The target is a TrpR like protein, YerC/YecD, from the unclassified Parcubacteria group.

Target sequence: MPHLSKKSLRRKTFHRVSRDLIAMISGLESQREIKTFLTELLTPTERVMLAKRLAIIFMLKKNYSFETVWRTLKVSPSTVARFWKQTKTHSFHTISRRISNSLLAGMPPMNPRQAKRLYPYKRKQKSKLHREF

Starting binder sequence: MSKKQEGIAGMKEIARLIEEKKPGLGAKELIEKLEKLEANPNPSDDEVNEAIFDIMGLMLRASNVMSEEEKKEMRKLMKEPWKKIPRALD

Structure prediction before any mutation:
Amino acid sequence: MPHLSKKSLRRKTFHRVSRDLIAMISGLESQREIKTFLTELLTPTERVMLAKRLAIIFMLKKNYSFETVWRTLKVSPSTVARFWKQTKTHSFHTISRRISNSLLAGMPPMNPRQAKRLYPYKRKQKSKLHREF
Amino acid sequence: MSKKQEGIAGMKEIARLIEEKKPGLGAKELIEKLEKLEANPNPSDDEVNEAIFDIMGLMLRASNVMSEEEKKEMRKLMKEPWKKIPRALD
Repeated sequence: MPHLSKKSLRRKTFHRVSRDLIAMISGLESQREIKTFLTELLTPTERVMLAKRLAIIFMLKKNYSFETVWRTLKVSPSTVARFWKQTKTHSFHTISRRISNSLLAGMPPMNPRQAKRLYPYKRKQKSKLHREF
Repeated sequence: MSKKQEGIAGMKEIARLIEEKKPGLGAKELIEKLEKLEANPNPSDDEVNEAIFDIMGLMLRASNVMSEEEKKEMRKLMKEPWKKIPRALD
């Protein structure tokens, strides 16, 4: 029999472990049980990181500025930009569908004042000084 | 009433609507948290953003236990109080 590469064997093991994780999660029946499972399985840092990733998607879908997202969630600007790019390519289909089927659907976007400051119309409007040049 | 208080009042109205329709989702506790925040004359931006995340999380939890008809009704009731929430970010 031809030898299996170390990379191929690791990939098969990863698929098996991943399926077991999915089977365990799909068997959880309540919010309390899911919370307990995540608390038992993940470190506090891992739980925070997982929650932050979902929150980035929520805030971007509600049109928060990048600055508000990374300041609020204490994540890097590059992380926010990466997720924003992914929202444009439909990479979050399941998450987006859950949001679209939730009470959040149809709610107007959050539009923090930060975006308006980056382009102040007062400085571009008809100033007397600008017109007289 | 200040713009922050208007935003907090919007969040409280949404939480109250959810508690009335589907009790036991943590809306009562969130209302208590929002009342403490409202009593603070100078809440931090972090405290306000946390409250906004809390109300969004409550709305998502409620969605898991509502029919499509219930969600449709609730969205109509929640639209006006939701519009007040961005004022808390001023």

All structures and effects on binding described here are computed predictions, not laboratory measurements.

Q: The starting binder is the first parent sequence. How does its mutant N64D+P86W compare?

A: It ranks lower and is dropped. In binder helix 3, position 64 trades a hydrogen bond to target R98 for a salt bridge. In helix 4, W86 keeps proline's contact with target M110 and also reaches M107, P108 and Q114. However, the binder repositions, and helix 3 meets target L118 while losing contacts with T72, M59 and F58. That exchange may outweigh the gains, though neither replacement is tested alone.

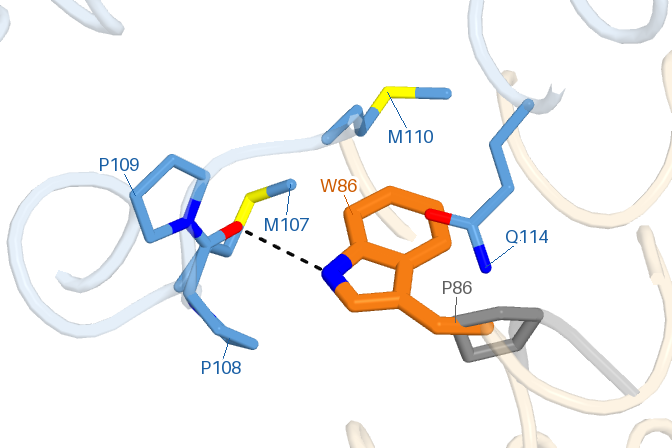
P86W beside target M107, P108, M110 and Q114, with the old binder laid onto the new pose, the old side chain gray, the new one orange and target residues blue. Each close-up shows one of several predicted models, with close polar atoms joined by dashes; some don't hold up in repeat predictions, and the text doesn't count them.

Q: What does N64Q+K71Y do?

A: Predicted affinity falls. In the parent sequence, N64 hydrogen-bonds to target R98, while K71 in helix 4 bonds to the backbone of target N101 and rests against L103. The mutant cannot be placed reliably, so its contacts offer no explanation.

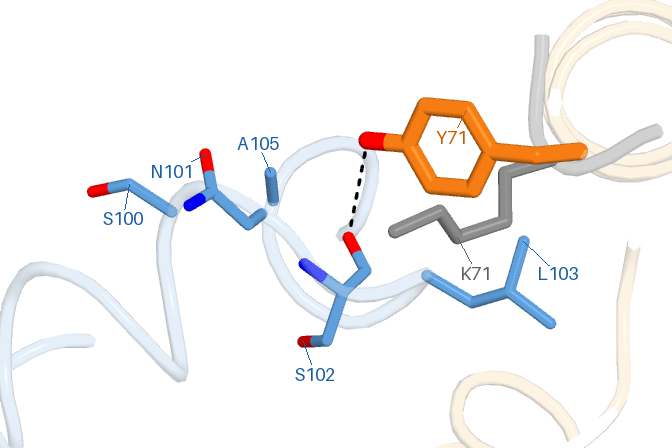
K71Y with target N101, S102 and L103.

Q: How does S63Y, in helix 3, fare?

A: It is predicted to be very harmful. The binder's serine sits against target S102 and hydrogen-bonds to the backbone of L103. The mutant's placement is uncertain, but an aromatic ring plausibly has no room so close to the target's main chain.

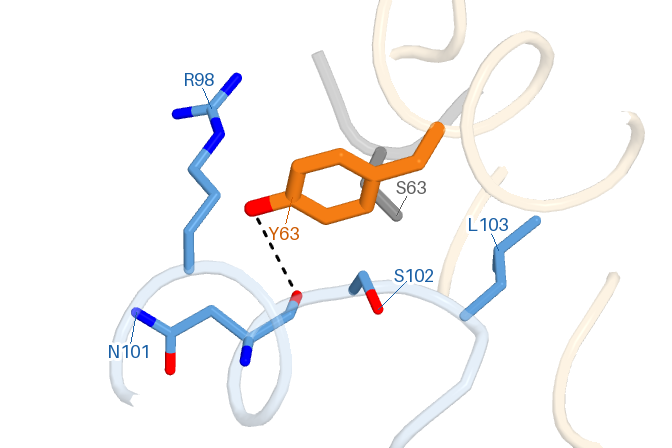
S63Y with target R98, N101, S102 and L103.

Q: What is the effect of K71I?

A: It is predicted to be harmless, with no real gain, so the parent sequence stays. Isoleucine keeps the contact with target L103 but cannot make lysine's hydrogen bond to the N101 backbone. Binder R75 leaves target L103 and A105 and bonds to the S100 backbone. The bond from position 71 therefore seems dispensable, or at least replaceable.

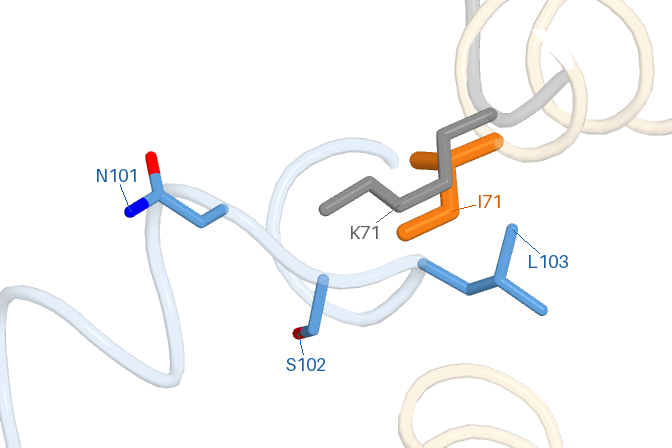
K71I with target N101, S102 and L103.

Q: Where does S63V rank?

A: It ranks lower, and no dependable binding geometry emerges. Valine is fairly small, but it is branched and lacks the hydroxyl that probably makes serine's bond to the target L103 backbone. Together with the tyrosine result, this suggests the site wants both small size and polarity.

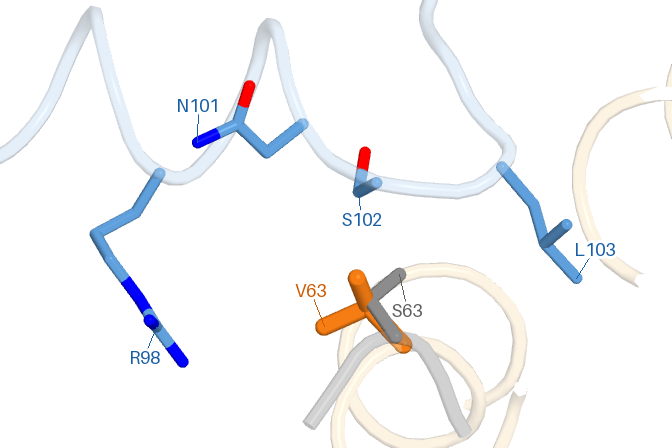
S63V with target R98, N101, S102 and L103.

Q: What happens with M59D+R75K?

A: Predicted affinity falls sharply. In the parent sequence, binder M59 in helix 3 lies against target L103 and L104, while R75 in helix 4 bonds to the S102 backbone and touches L103, A105 and M107. The new arrangement is too uncertain to read. Burying aspartate among leucines would be costly, but the two effects cannot be separated here.

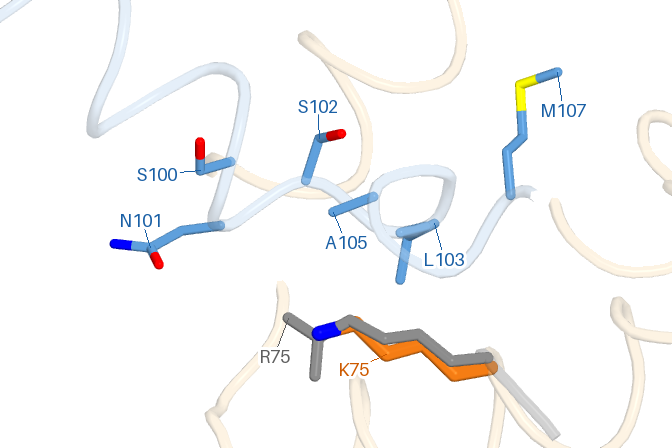
R75K with target S102, L103, A105 and M107.

Q: How does W82Y, in helix 4, compare?

A: It is predicted to be helpful and becomes the parent sequence. Tryptophan touched target K62, L104, M107, P108 and M110 and hydrogen-bonded to the P108 backbone. Tyrosine instead bonds to the L103 backbone and lies against G106 and M107. The binder settles differently, bringing its M56, M59 and I85 against target M107, although N49 leaves target T72 and R75 leaves L103 and A105. The smaller ring may let the binder close around that methionine.

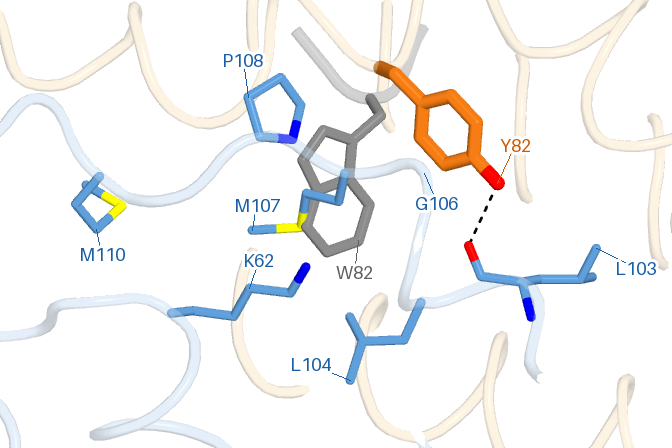
W82Y with target L103, G106, M107, P108 and M110.

Q: What does P86R do to this parent sequence?

A: The mutant ranks far lower. The binder's proline now rests against target P108 and M110, whereas arginine keeps only P108. Binder F53 also loses target T72. A long, charged side chain seems a poor match for this nonpolar stretch of target loop.

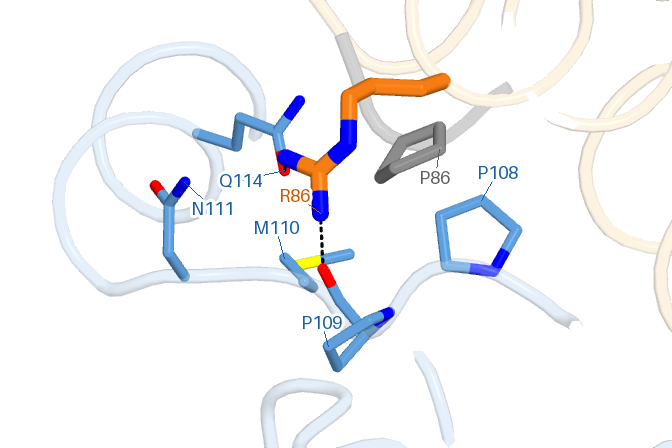
P86R with target P108, P109 and M110.

Q: And P86V?

A: Predicted affinity falls, though less steeply. Valine also keeps target P108 and loses M110. Binder R75 regains target L103, but helix 3 loses contacts with target M59, T68 and T72. Being small and nonpolar is apparently not enough, and proline's ring shape or backbone constraint may matter.

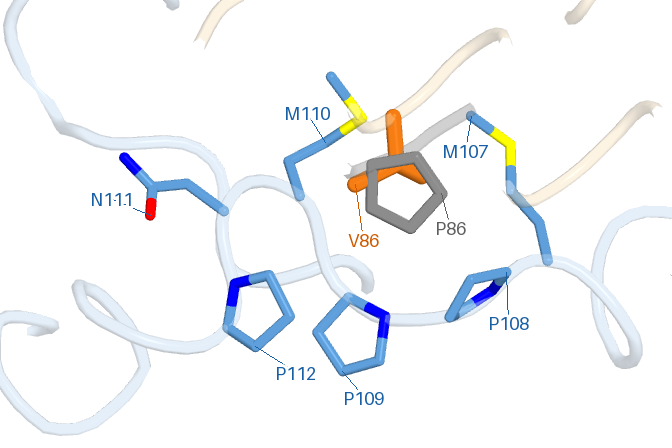
P86V with target P108, P109 and M110.

Q: How does A62L, in helix 3, turn out?

A: It is predicted to be harmful. Alanine only grazes target L103, and leucine makes fuller contact. Yet binder M66 loses its own contact with L103, and F53 loses target T72. The added bulk may simply displace a neighbor from an already well-covered leucine.

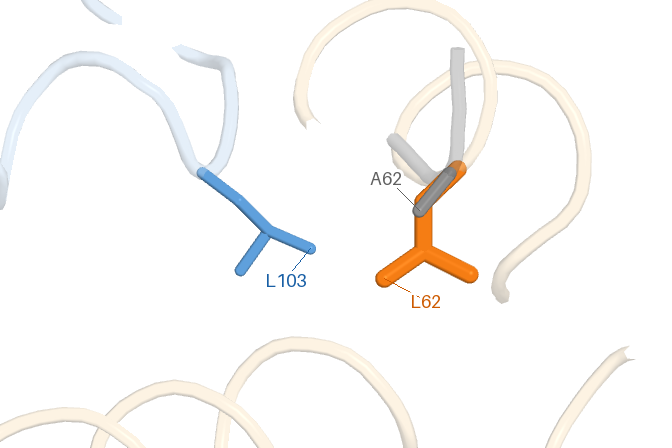
A62L with target L103.

Q: What follows from K71R?

A: It ranks lower. Like lysine, the binder's arginine bonds to the target N101 backbone and touches L103, so the local contacts do not explain the drop. Farther away, binder R75 gains target L103, while binder M59 loses target M107 and L89 loses its backbone hydrogen bond to target Q114.

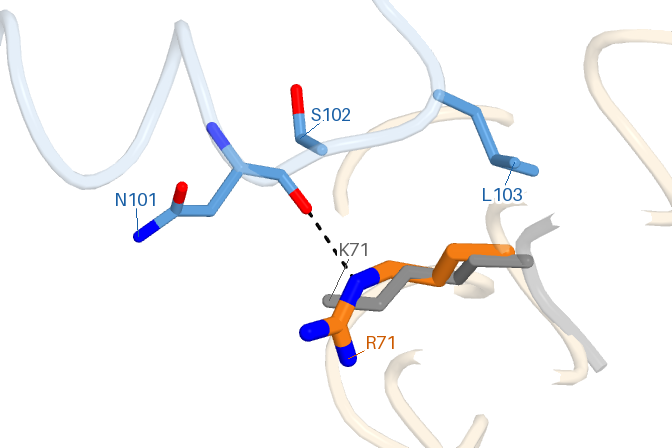
Binder K71R with target N101, S102 and L103.

Q: What is the outcome for S63E+R75F?

A: Predicted affinity falls a long way, and the mutant has no trustworthy placement. In the parent sequence, S63 bonds to the target backbone at L103, and R75 does so at N101 and S102. Phenylalanine's side chain cannot donate a hydrogen bond, and neither can charged glutamate's. Either replacement could be responsible.

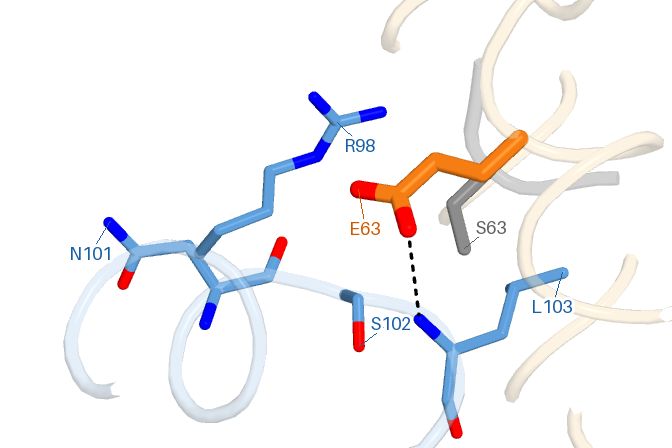
S63E with target R98, N101, S102 and L103.

Q: How does F53L+R75K fare?

A: Predicted affinity rises, and this mutant becomes the parent sequence. In helix 3, phenylalanine touched target A55, M59, T72 and L73, while leucine keeps only M59. Binder N49 regains target T72. Lysine at 75 retains arginine's bond to the S102 backbone, gives up the one to N101 and lies against L103.

Both replacements are smaller and may let the helices seat more comfortably, though neither can be credited alone. R75K is evidently acceptable here, which points toward aspartate as the likelier problem in M59D+R75K.

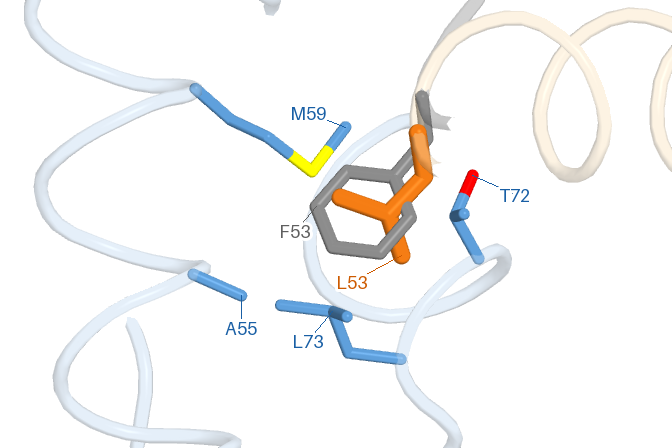
F53L with target A55, M59, T72 and L73.

Q: What does Y82W do in this background?

A: It ranks lower, so tyrosine stays. Tryptophan spreads over target L104, M107, P108 and M110, and its hydrogen bond goes to the P108 backbone instead of L103. Binder M78 gains target M107, but M56 and I85 lose it, and P86 loses target P108. Tyrosine is thus preferred in both backgrounds, perhaps for how it arranges its neighbors around M107.

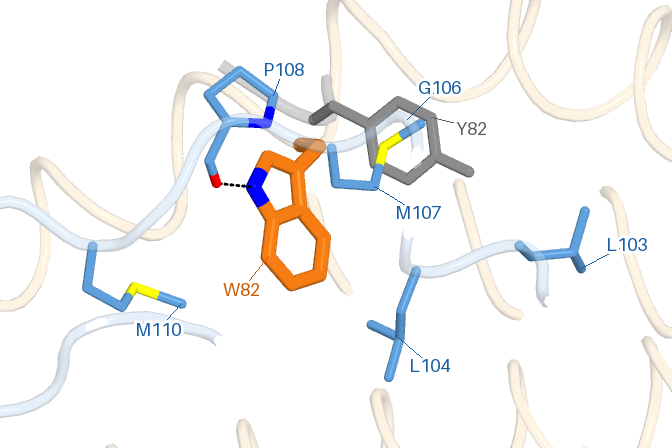
Y82W with target L103, L104, M107, P108 and M110.

Q: What about L89F, at the end of helix 4?

A: Predicted affinity is essentially unchanged, and the parent sequence is kept. Phenylalanine touches target Y64 and M110 as leucine does, although the backbone hydrogen bond to target Q114 disappears. This site seems to accept either hydrophobic shape.

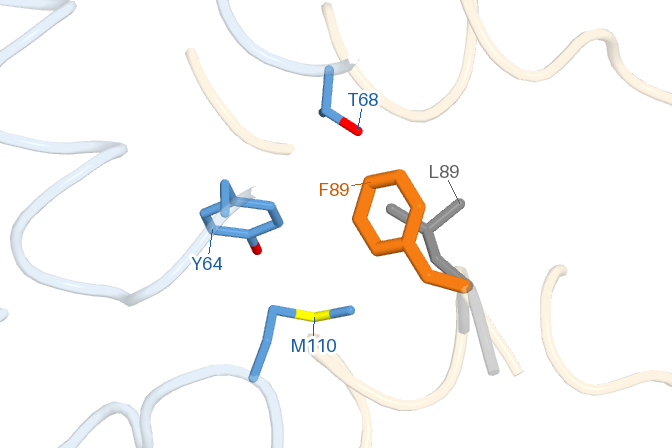
L89F with target Y64, T68 and M110.

Q: Where does E50Q+P86H land?

A: It ranks lower. In helix 3, E50 only skims target T72 and K74, whereas glutamine bonds to the T72 backbone. Histidine keeps proline's contacts with target P108 and M110 and adds P109. However, binder D46 loses its salt bridge to target R71, and I85 loses target M107. Those losses may outweigh the gains, but cannot be assigned to either replacement.

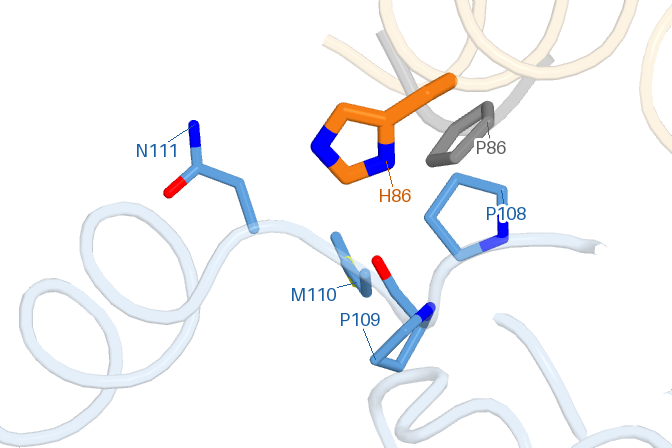
P86H with target P108, P109 and M110.

Q: How does M59Q+P86Y compare?

A: The pair is predicted to be strongly harmful. Glutamine at binder position 59 still touches target L103 and L104, but puts a polar amide against them. Tyrosine keeps target M110 and trades P108 for N111, while binder I85 loses target M107. Both a polarity mismatch and the loss of proline are plausible causes.

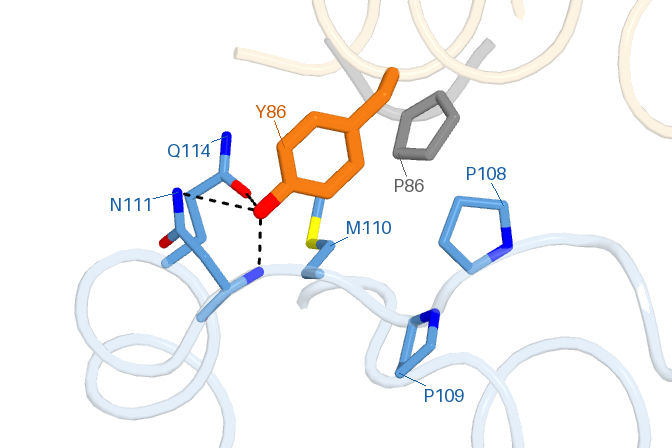
P86Y with target P108, M110 and N111.

Q: What is the result of Y82I+P86R?

A: It ranks far lower. Isoleucine touches target G106 and P108, but gives up tyrosine's contact with M107 and its bond to the L103 backbone. Arginine again keeps P108 without M110. Binder K75 also loses its bond to target S102, and L89 moves from target M110 to P108. P86R alone caused a large predicted drop earlier, so isoleucine's share is unclear.

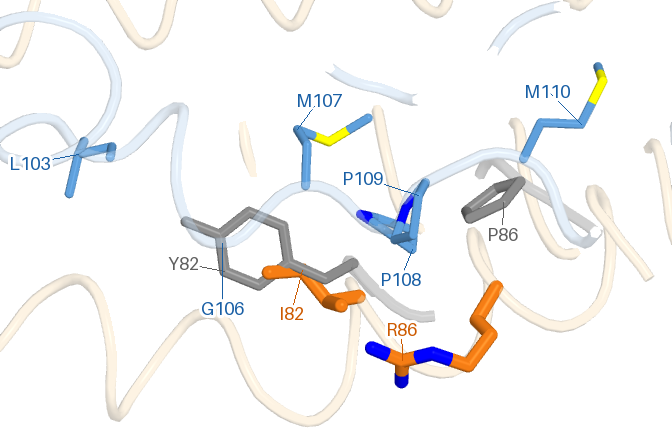
Y82I+P86R with target L103, G106, M107, P108 and M110.

The best design overall carries F53L+R75K+W82Y. It ranks far higher than the starting binder, and its interface is predicted with confidence.

Final binder sequence: MSKKQEGIAGMKEIARLIEEKKPGLGAKELIEKLEKLEANPNPSDDEVNEAILDIMGLMLRASNVMSEEEKKEMKKLMKEPYKKIPRALD

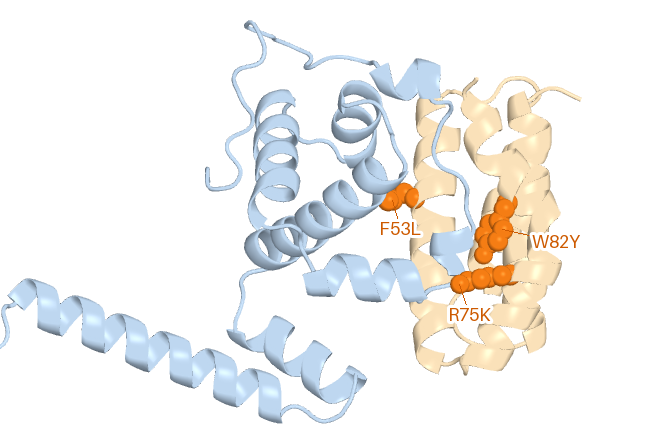
The whole final complex, with the target pale blue, the binder pale orange and the side chains that differ from the start as orange spheres.

The predictions favor a binder that surrounds target L103, L104 and M107 with nonpolar surface. Binder M56, M59 and L60 cover the leucines and nearby target F58, with I18, M66 and M78 also meeting L103, and M56 and I85 meeting M107. Mutants with a polar or charged residue at binder position 59 rank far lower, though each carries a second replacement.

They also favor well-sized hydrogen-bond donors facing the target backbone at S102 and L103: serine at binder position 63, tyrosine rather than tryptophan at 82, and lysine at 75, whose benefit is seen only together with leucine at 53. At binder position 71, lysine and isoleucine are comparable, while arginine ranks lower. Around the edges, the best design pairs binder D46 with target R71 and binder N64 with target R98. Proline is favored at binder position 86, against target P108 and M110, and either leucine or phenylalanine suits 89.

The changes to avoid, by these predictions, are added bulk at binder positions 62 and 63 and replacement of P86, especially by arginine. A larger side chain that touches more of this target often ranks lower, apparently because it disturbs contacts its neighbors already make.